A binder for this site had to cover a long, largely nonpolar surface on an ISLre2 family transposase from Ligilactobacillus salivarius. Aliphatic side chains from the target's helices and aromatic rings from its loops offered plenty to bury, but acidic and other polar groups lay among them, and covering such groups costs them their water. The starting binder laid two helices along this surface. Nothing was tested at the bench: all structures and effects on binding are a model's predictions.

Target sequence: MIDQMERKLVNLAFSSKTNIEFEEKMTEIIYQEISKVVSRVFEEIDNQLVTNTKAKGYEIERRDNRIIQFLFGDVEFSRRLYKKGKSSLYALDDYLGFEARVRYSQQ

Starting binder: DDDDIKDRYLVLLLEFGRDVILDMIDYFKKEGVSKGFQKMVLEVILKAFESLVDEMGSDDEEVQKALNKMRDVFDDFVNQ

Modelled complex:
């Protein structure tokens, strides 16, 4: 993963491209990798929230995907939907402060 | 309890990012990549992590310390 990014960047450094194409492609390579790492971190935070969320009386119903747009790109991640009676909750979204159907991270 | 999970994972992400920067500097030097290109890469990475910390809204002391350690790697690179 890191090795793949490094190889792509080395190949880019030695390719014959215009300066604008270098910067755009370099940024794309880096941002894609950062977005993947952030996605995995969000999913791990979601994993860490299970015990306390269940302790509040919620039960896991399913997993749903969400996309949050950052300056470095879209981060797509999977997290748990919980139910407690008539209430529903995405514990990760509530914990991180992501509003329903907002694609931007909270400023 | 859950209060510091976000900040703990932000610290781990920033420590990972710093390690990535150090590894890339070593790898790029071995491959003969110019210092100018290395600087551009490090700037993009650093700005991405600064943006992440800002957008996640963390004031945590350990998060800020980890971010500053990443900045130090960049500053050391630029001043060599």
């Amino acid at each position: 993963m890191i090795d793949q990014m490094e190889r792509k960047l080395v190949n880019l450094a030695f390719s014959s491209k215009t300066n604008i194409e270098f910067e755009e492609k370099m940024t794309e390579i880096i941002y894609q990798e950062i977005s993947k790492v952030v996605s995995r971190v969000f999913e791990e935070i979601d994993n860490q929230l299970v015990t306390n969320t269940k302790a509040k009386g919620y039960e896991i119903e399913r997993r749903d995907n969400r996309i949050i747009q950052f300056l470095f790109g879209d981060v797509e991640f999977s997290r748990r939907l919980y139910k407690k009676g008539k209430s529903s909750l995405y514990a990760l979204d509530d914990y991180l402060g992501f509003e329903a159907r907002v694609r931007y991270s909270q400023q | 309890d859950d209060d510091d999970i976000k900040d703990r994972y932000l610290v781990l992400l920033l420590e990972f990012g710093r390690d990535v920067i150090l590894d890339m500097i070593d790898y790029f030097k071995k491959e003969g990549v110019s210092k100018g290109f290395q600087k551009m890469v490090l700037e993009v990475i650093l700005k991405a992590f600064e943006s992440l910390v800002d957008e996640m809204g963390s004031d945590d002391e350990e998060v800020q310390k980890a971010l500053n350690k990443m900045r130090d790697v960049f500053d050391d690179f630029v001043n060599q």

Each candidate was made from the incumbent, the best design up to that point, and compared with it. The first combined V33W and L52F, and ranked far worse. Binder V33 had rested against target V10, A13 and F14, and binder L52 against target V38, F70 and F72. Large rings may have crowded either spot, but the model could not place this candidate reliably, so there were no new contacts to examine.

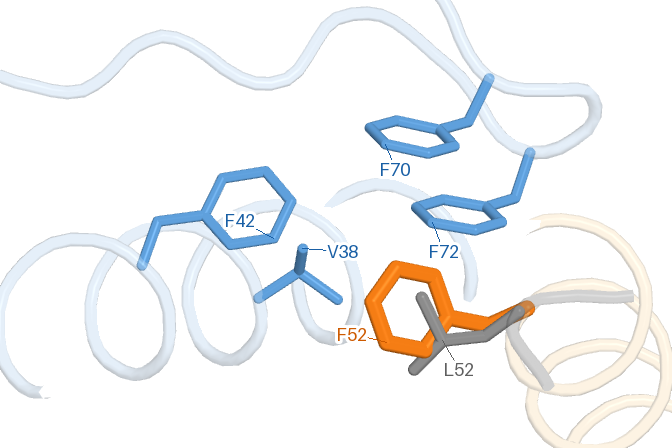
L52F beside target V38, F42, F70 and F72, with the old side chain gray, the new one orange and target residues blue. Each close-up shows one of several predicted models, with close polar atoms joined by dashes; the text goes by what most predictions agree on, which may be fewer bonds.

D2I with K6L was predicted to be beneficial, and became the incumbent. Binder position 2 gave up a hydrogen bond to target N52 but still touched it and L49, while position 6 stayed against target Y95 and L96. Both kept their backbone hydrogen bonds to Y95. Nonpolar side chains plausibly suited this greasy patch better than charges, which are costly to bury. Farther away, binder E55 gained a hydrogen bond to the backbone of target L71.

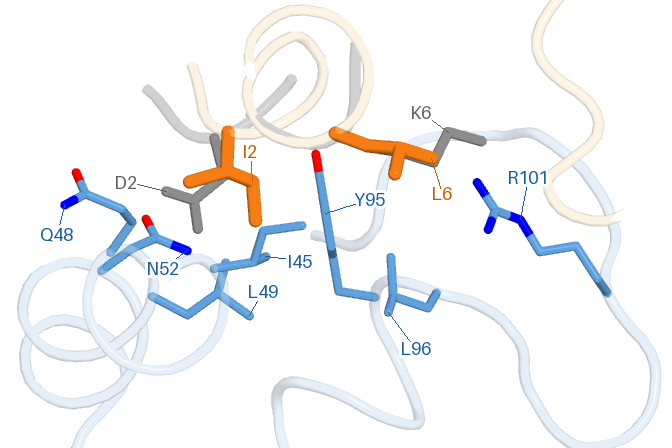
D2I and K6L near target L49, N52, Y95 and L96.

The pair M24L and V44T ranked better, and both edits were carried forward. On the first helix, binder L24 kept the methionine's contact with target E6 but no longer reached M5. On the second, binder T44 retained target I30 and Y31 and exchanged T27 for M26. Threonine has nearly the shape of valine, with a hydroxyl replacing a methyl, yet no new hydrogen bond appeared. The contacts left the gain unexplained.

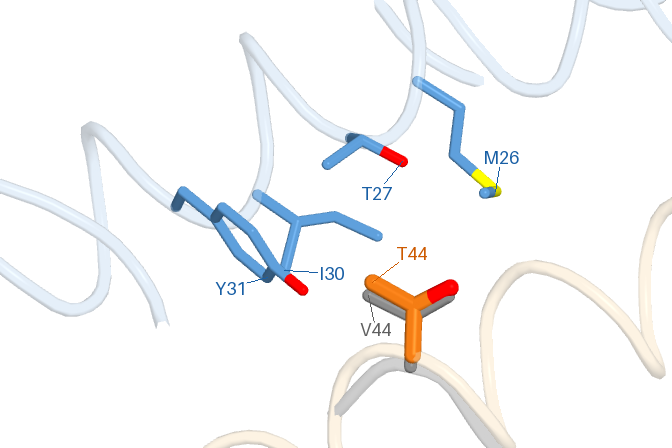
V44T among target M26, T27, I30 and Y31.

With D4Y and L24K, predicted affinity was far lower. Binder position 4 only grazed target Y95, before and after. Binder K24 formed a salt bridge with target E6, and binder D23 was no longer close to that like charge. Both changes looked attractive, but a salt bridge must repay the cost of stripping water from its charges, and this one may not have done so.

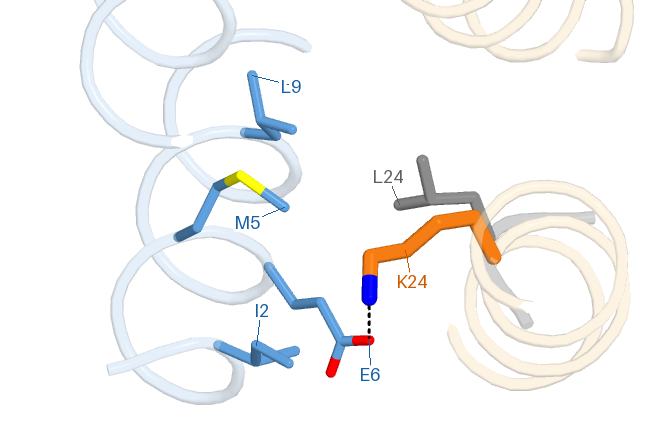
L24K near target I2, M5, E6 and L9.

E55R, made alone, was superior by the score and joined the incumbent. The binder's glutamate had touched target F70, with a backbone hydrogen bond to R101 and a salt bridge to R103. Arginine kept only the F70 contact, so the gain came despite the loss of polar interactions. Its long chain and flat guanidinium group may have suited the aromatic neighbour better, although the contacts did not establish this.

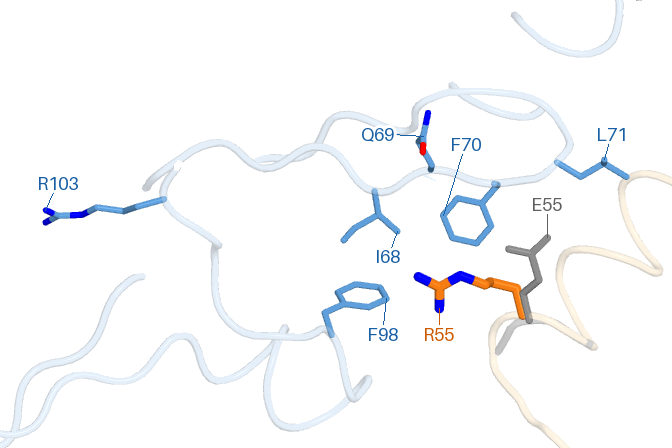
E55R beside target F70, L71, F98 and R103.

A48S together with R55F proved far inferior by the score. Binder S48 touched target F72, as alanine had, while F55 left target F70 for F98 and S105. The binder shifted, gaining some contacts along its first helix but losing the hold of its I5 on target Y95 and of its L24 on target E6. Either a hydroxyl against F72 or the relocated ring could have unsettled the fit.

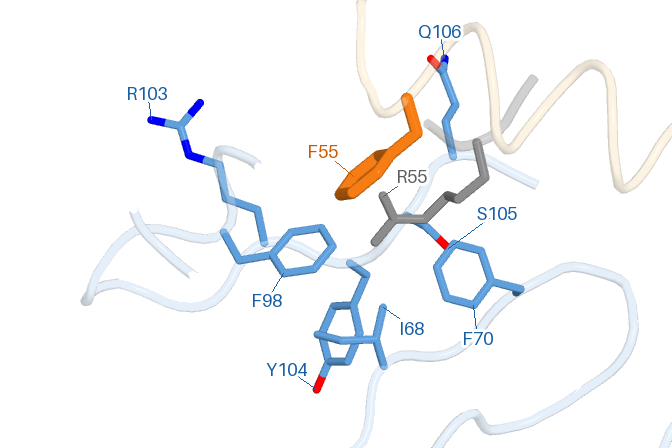
R55F with target F70, F98, R103 and S105.

Y27H and M40F gave a much lower predicted affinity. Binder Y27 had spanned target E6 and V10, whereas the smaller histidine reached only V10. At binder position 40, phenylalanine kept target M26 but traded F22 for E23. Nearby, binder V33 lost target F14 and binder V41 lost target L9 and I30, suggesting that the nonpolar packing had loosened.

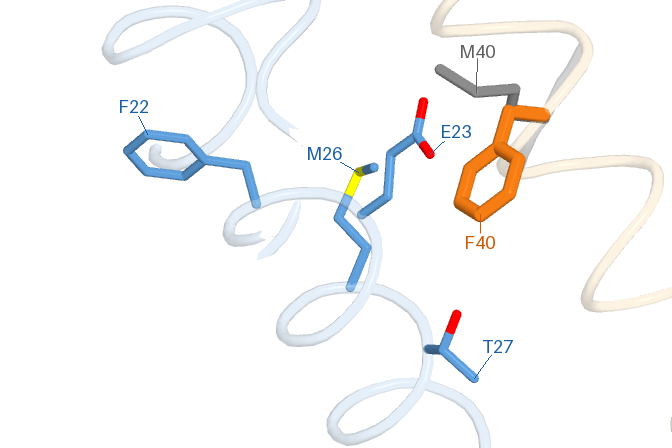
M40F against target F22, E23, M26 and T27.

The single edit D23S was predicted to be strongly deleterious. Binder D23 had sat near target E6, an apparent repulsion, and serine removed that charge while just brushing target I2. Some contacts appeared elsewhere, including a hydrogen bond from binder Y9 to target Q48. However, binder L24 and Y27 both lost target E6, and binder I5 lost its packing against target Y95. Aspartate may have helped position the helix, perhaps because serine favors helices less.

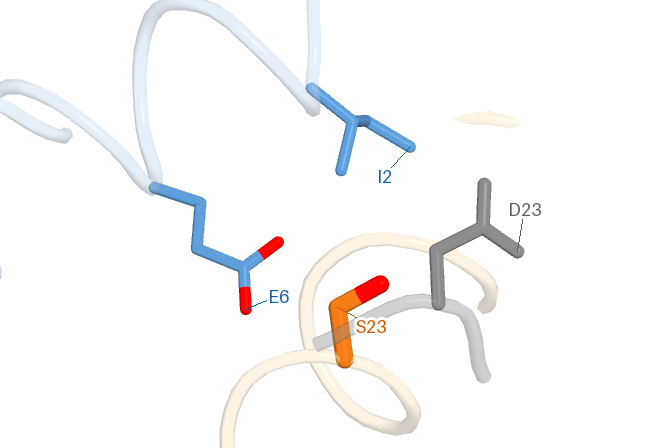
D23S near target I2 and E6.

A candidate carrying I5Y and E31I ranked far below the incumbent. Binder I5 had nestled among target I45, Q48 and Y95, and binder E31 had touched target V10. Tyrosine may have been too bulky for the former site, but no trustworthy binding arrangement emerged to test that idea.

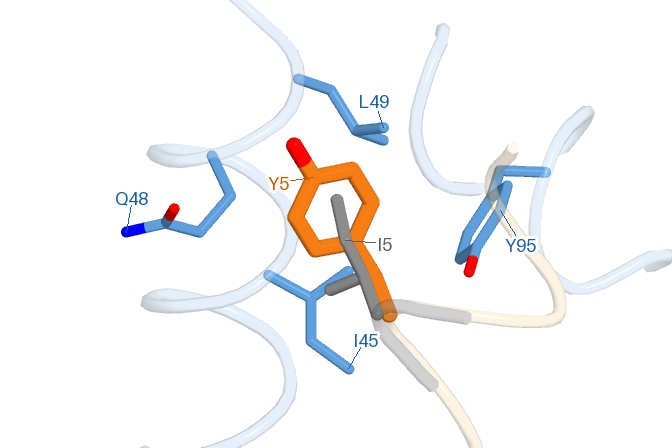
I5Y, laid onto the earlier design's pose, with target I45, Q48, L49 and Y95.

For I5T with Y9K, the predicted affinity was much lower. Binder T5 kept only target I45, losing Q48 and Y95 along with the backbone hydrogen bond, and binder I2 lost target N52. Binder K9 preserved the tyrosine's contacts with target V41, E44 and I45 and added a salt bridge to E44. That ion pair apparently could not offset the weakened packing, or carried a cost of its own.

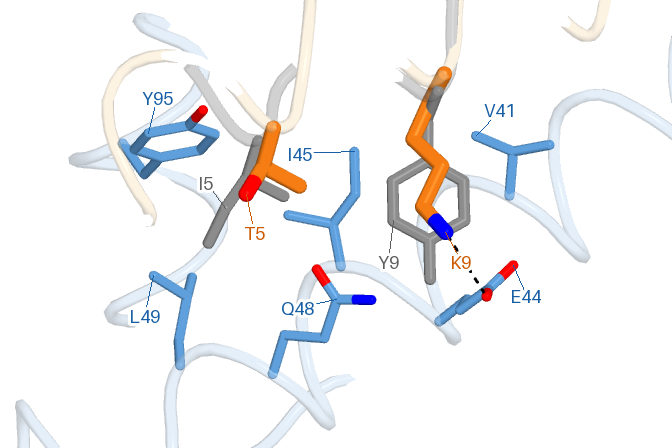
I5T and Y9K along target V41, E44, I45, Q48 and Y95.

I5V and E31D, each removing one carbon, ranked far worse together. Binder V5 retained target I45 and Y95, including the hydrogen bond, but fell short of Q48. Binder D31 kept target V10 and added F14, while binder M40 lost target F22. Valine may have underfilled its site, or aspartate may have held its charge too near nonpolar groups.

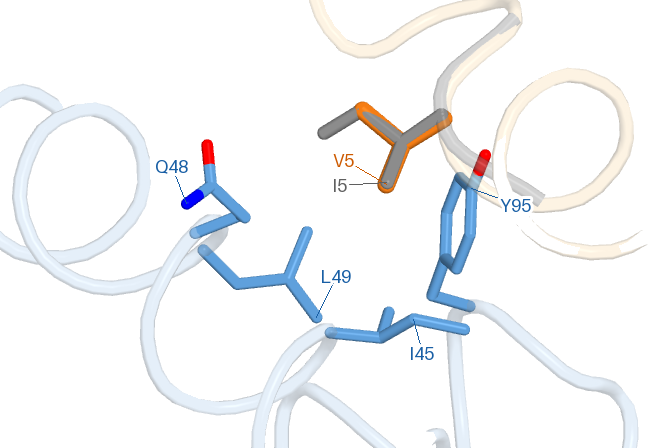
I5V among target I45, Q48, L49 and Y95.

The combination of F37L and A48I was strongly deleterious in the prediction. Binder F37 had lain against target L9, A13, F22 and M26, whereas leucine merely skimmed A13, N19 and F22. Binder I48 touched target Y31 instead of F72. The binder shifted, and its V41 lost target L9 and I30. A branched side chain replacing a snug alanine could have pushed the second helix away, though the edits were not separated.

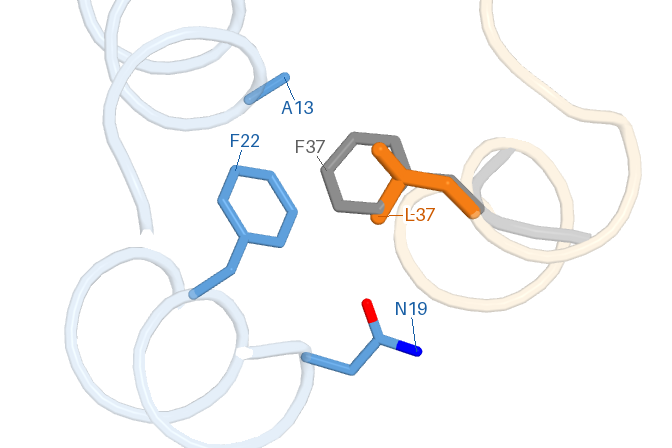
F37L near target A13, N19 and F22, with the old binder laid onto the new pose.

I2A on its own ranked worse. Binder A2 preserved the backbone hydrogen bond to target Y95 but could not reach L49 or N52. This isolated the side chain's contribution, and suggested that isoleucine's nonpolar bulk was useful even in a loop near the binder's end.

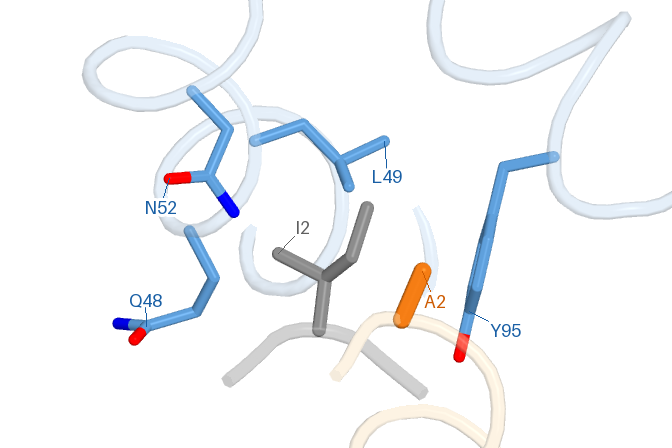
I2A beside target Q48, L49, N52 and Y95.

Pairing L24K with M40I left the design far inferior by the score. Binder K24 again bridged to target E6. Binder I40 kept target F22 and M26 and added E23, while binder F16 lost target V37. Lysine at 24 had now accompanied a large drop with different partner edits, as had replacement of M40, which cast suspicion on both without isolating either.

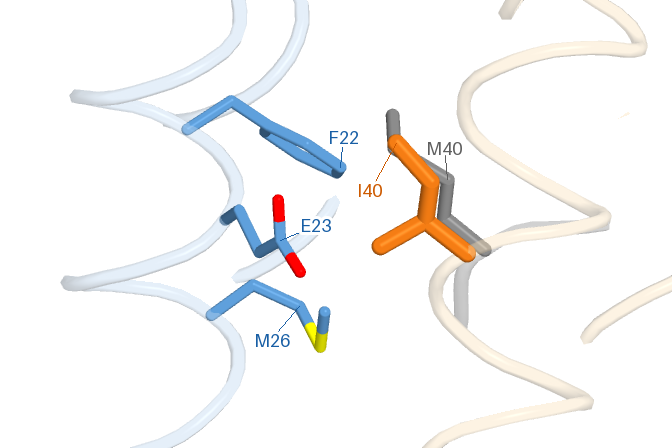
M40I against target F22, E23 and M26.

Predicted affinity was far lower with F16P and F28H. Binder F16 had covered target I2 and V37, and binder F28 target L9 and V10. The model found no dependable placement for this candidate. Proline lacks the amide hydrogen needed within a helix, and histidine is more polar than phenylalanine, so either could have undermined the first helix's binding face.

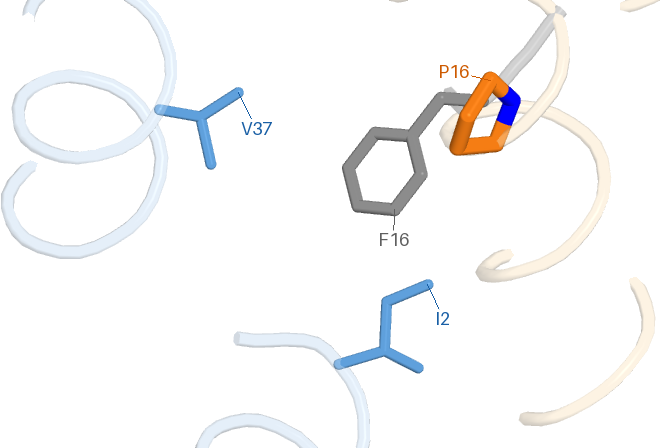
F16P near target I2 and V37.

E31D with the reversal R55E ranked much worse. Binder D31 still touched target V10. Binder E55 touched target F70 and L71 and hydrogen-bonded to the L71 backbone, while binder M56 lost target F98. The result agreed with the earlier preference for arginine at 55, though the shorter acid at 31 may have contributed.

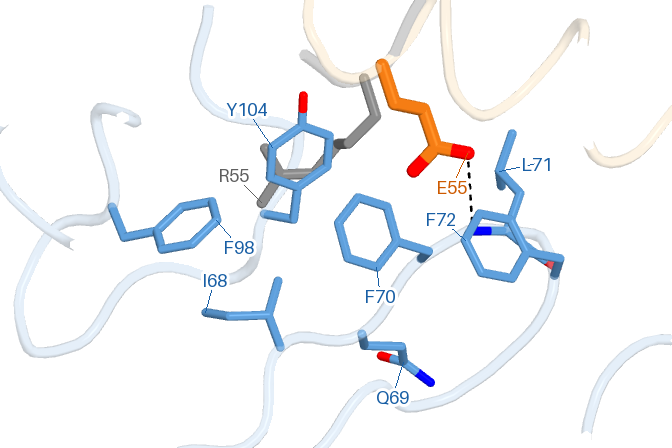
R55E beside target F70, L71, F72 and F98.

Y9Q and F37K yielded a higher predicted affinity, and this candidate became the incumbent. Binder Q9 kept target I45 but released V41 and E44. Binder K37 gave up target L9 and M26, stayed against A13 and F22, and hydrogen-bonded to the A13 backbone. Binder T44 also gained target T27, although other nonpolar contacts were lost. Lysine can lay its carbon chain on a surface and offer its amine to a carbonyl, which leucine could not do here. That was a plausible source of the gain, but Y9Q shared the credit.

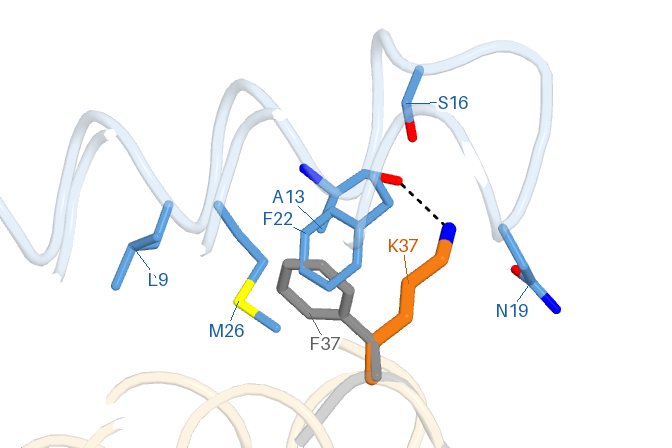
F37K among target L9, A13, N19, F22 and M26.

Q9M plus A48E was far inferior by the score. The binder adopted a different pose, with its M9 leaving target I45 for M5, L9, M26, I29 and I30. Binder E48 left target F72 to touch V37 and form a salt bridge with R40. A carboxylate may have been poorly tolerated against F72, and the new contacts reflected a relocated binder.

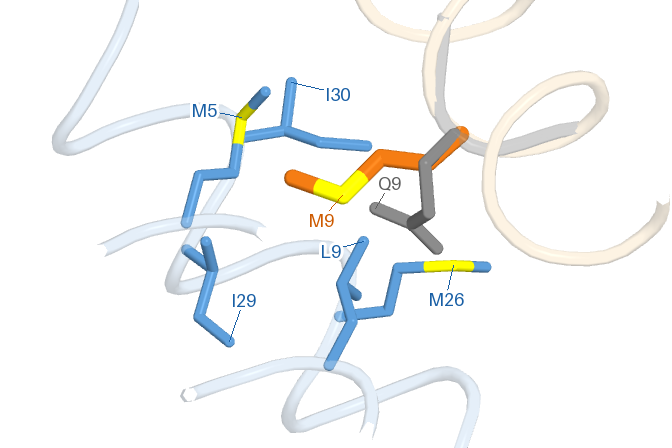
Q9M with target M5, L9, M26, I29 and I30, the old binder laid onto the new pose.

E31Y with L52I was predicted to be about neutral, so the incumbent stayed. Binder Y31 touched target V10, as glutamate had, and I52 kept target V38 and F72 but lost F70. Elsewhere, gains such as binder F49 meeting target I34 may have balanced losses such as binder A48 leaving target F72.

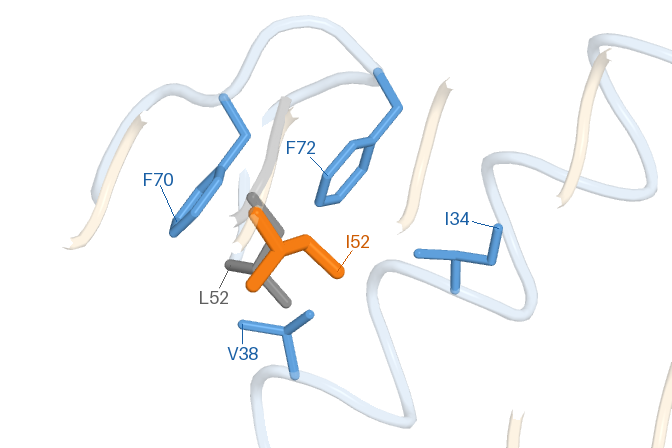
L52I among target I34, V38, F70 and F72.

The best design overall carried D2I, K6L, Y9Q, M24L, F37K, V44T and E55R. It ranked far better than the start, and its interface was predicted with confidence.

Final binder: DIDDILDRQLVLLLEFGRDVILDLIDYFKKEGVSKGKQKMVLETILKAFESLVDRMGSDDEEVQKALNKMRDVFDDFVNQ

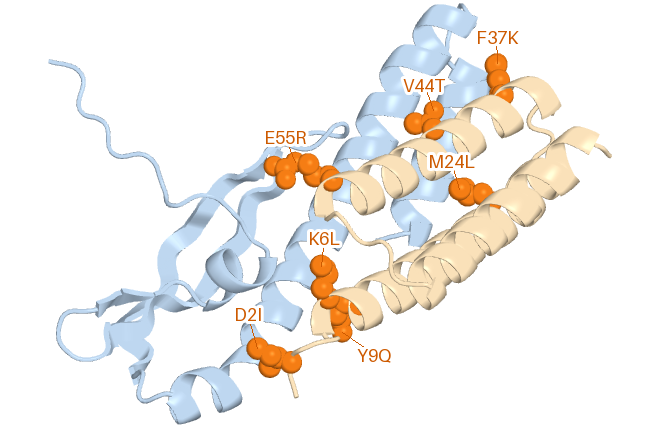
The final complex, with the target pale blue, the binder pale orange and side chains that differ from the start as orange spheres.

The predictions favored a mostly nonpolar binder face with closely fitted side chains. Around target I45, L49, Y95 and L96, they favored isoleucine at binder positions 2 and 5 and leucine at 6, with backbone hydrogen bonds to Y95. Along the first helix, binder F16, L24, Y27 and F28 covered target I2, E6, L9, V10 and V37, and D23 was worth keeping despite its acidic neighbour. On the second, flexible M40, V41 and T44 covered target F22, M26 and I30. The target's F70–F72 loop appeared to suit a small alanine at binder 48, a leucine-sized aliphatic residue at 52 and arginine at 55. Glutamine at binder 9 and lysine at 37, reaching the target A13 backbone, were favored as a pair.

The predictions argued against alanine at binder 2, serine at 23 and glutamate at 55. Less certainly, since these came in paired edits, they disfavored resizing I5, replacing M40 or A48, aspartate at 31, large rings at 33 and 52, and proline within the first helix. Lysines pairing with target E6 or E44 appeared only in much poorer candidates, so a new salt bridge was not in itself a sign of higher predicted affinity.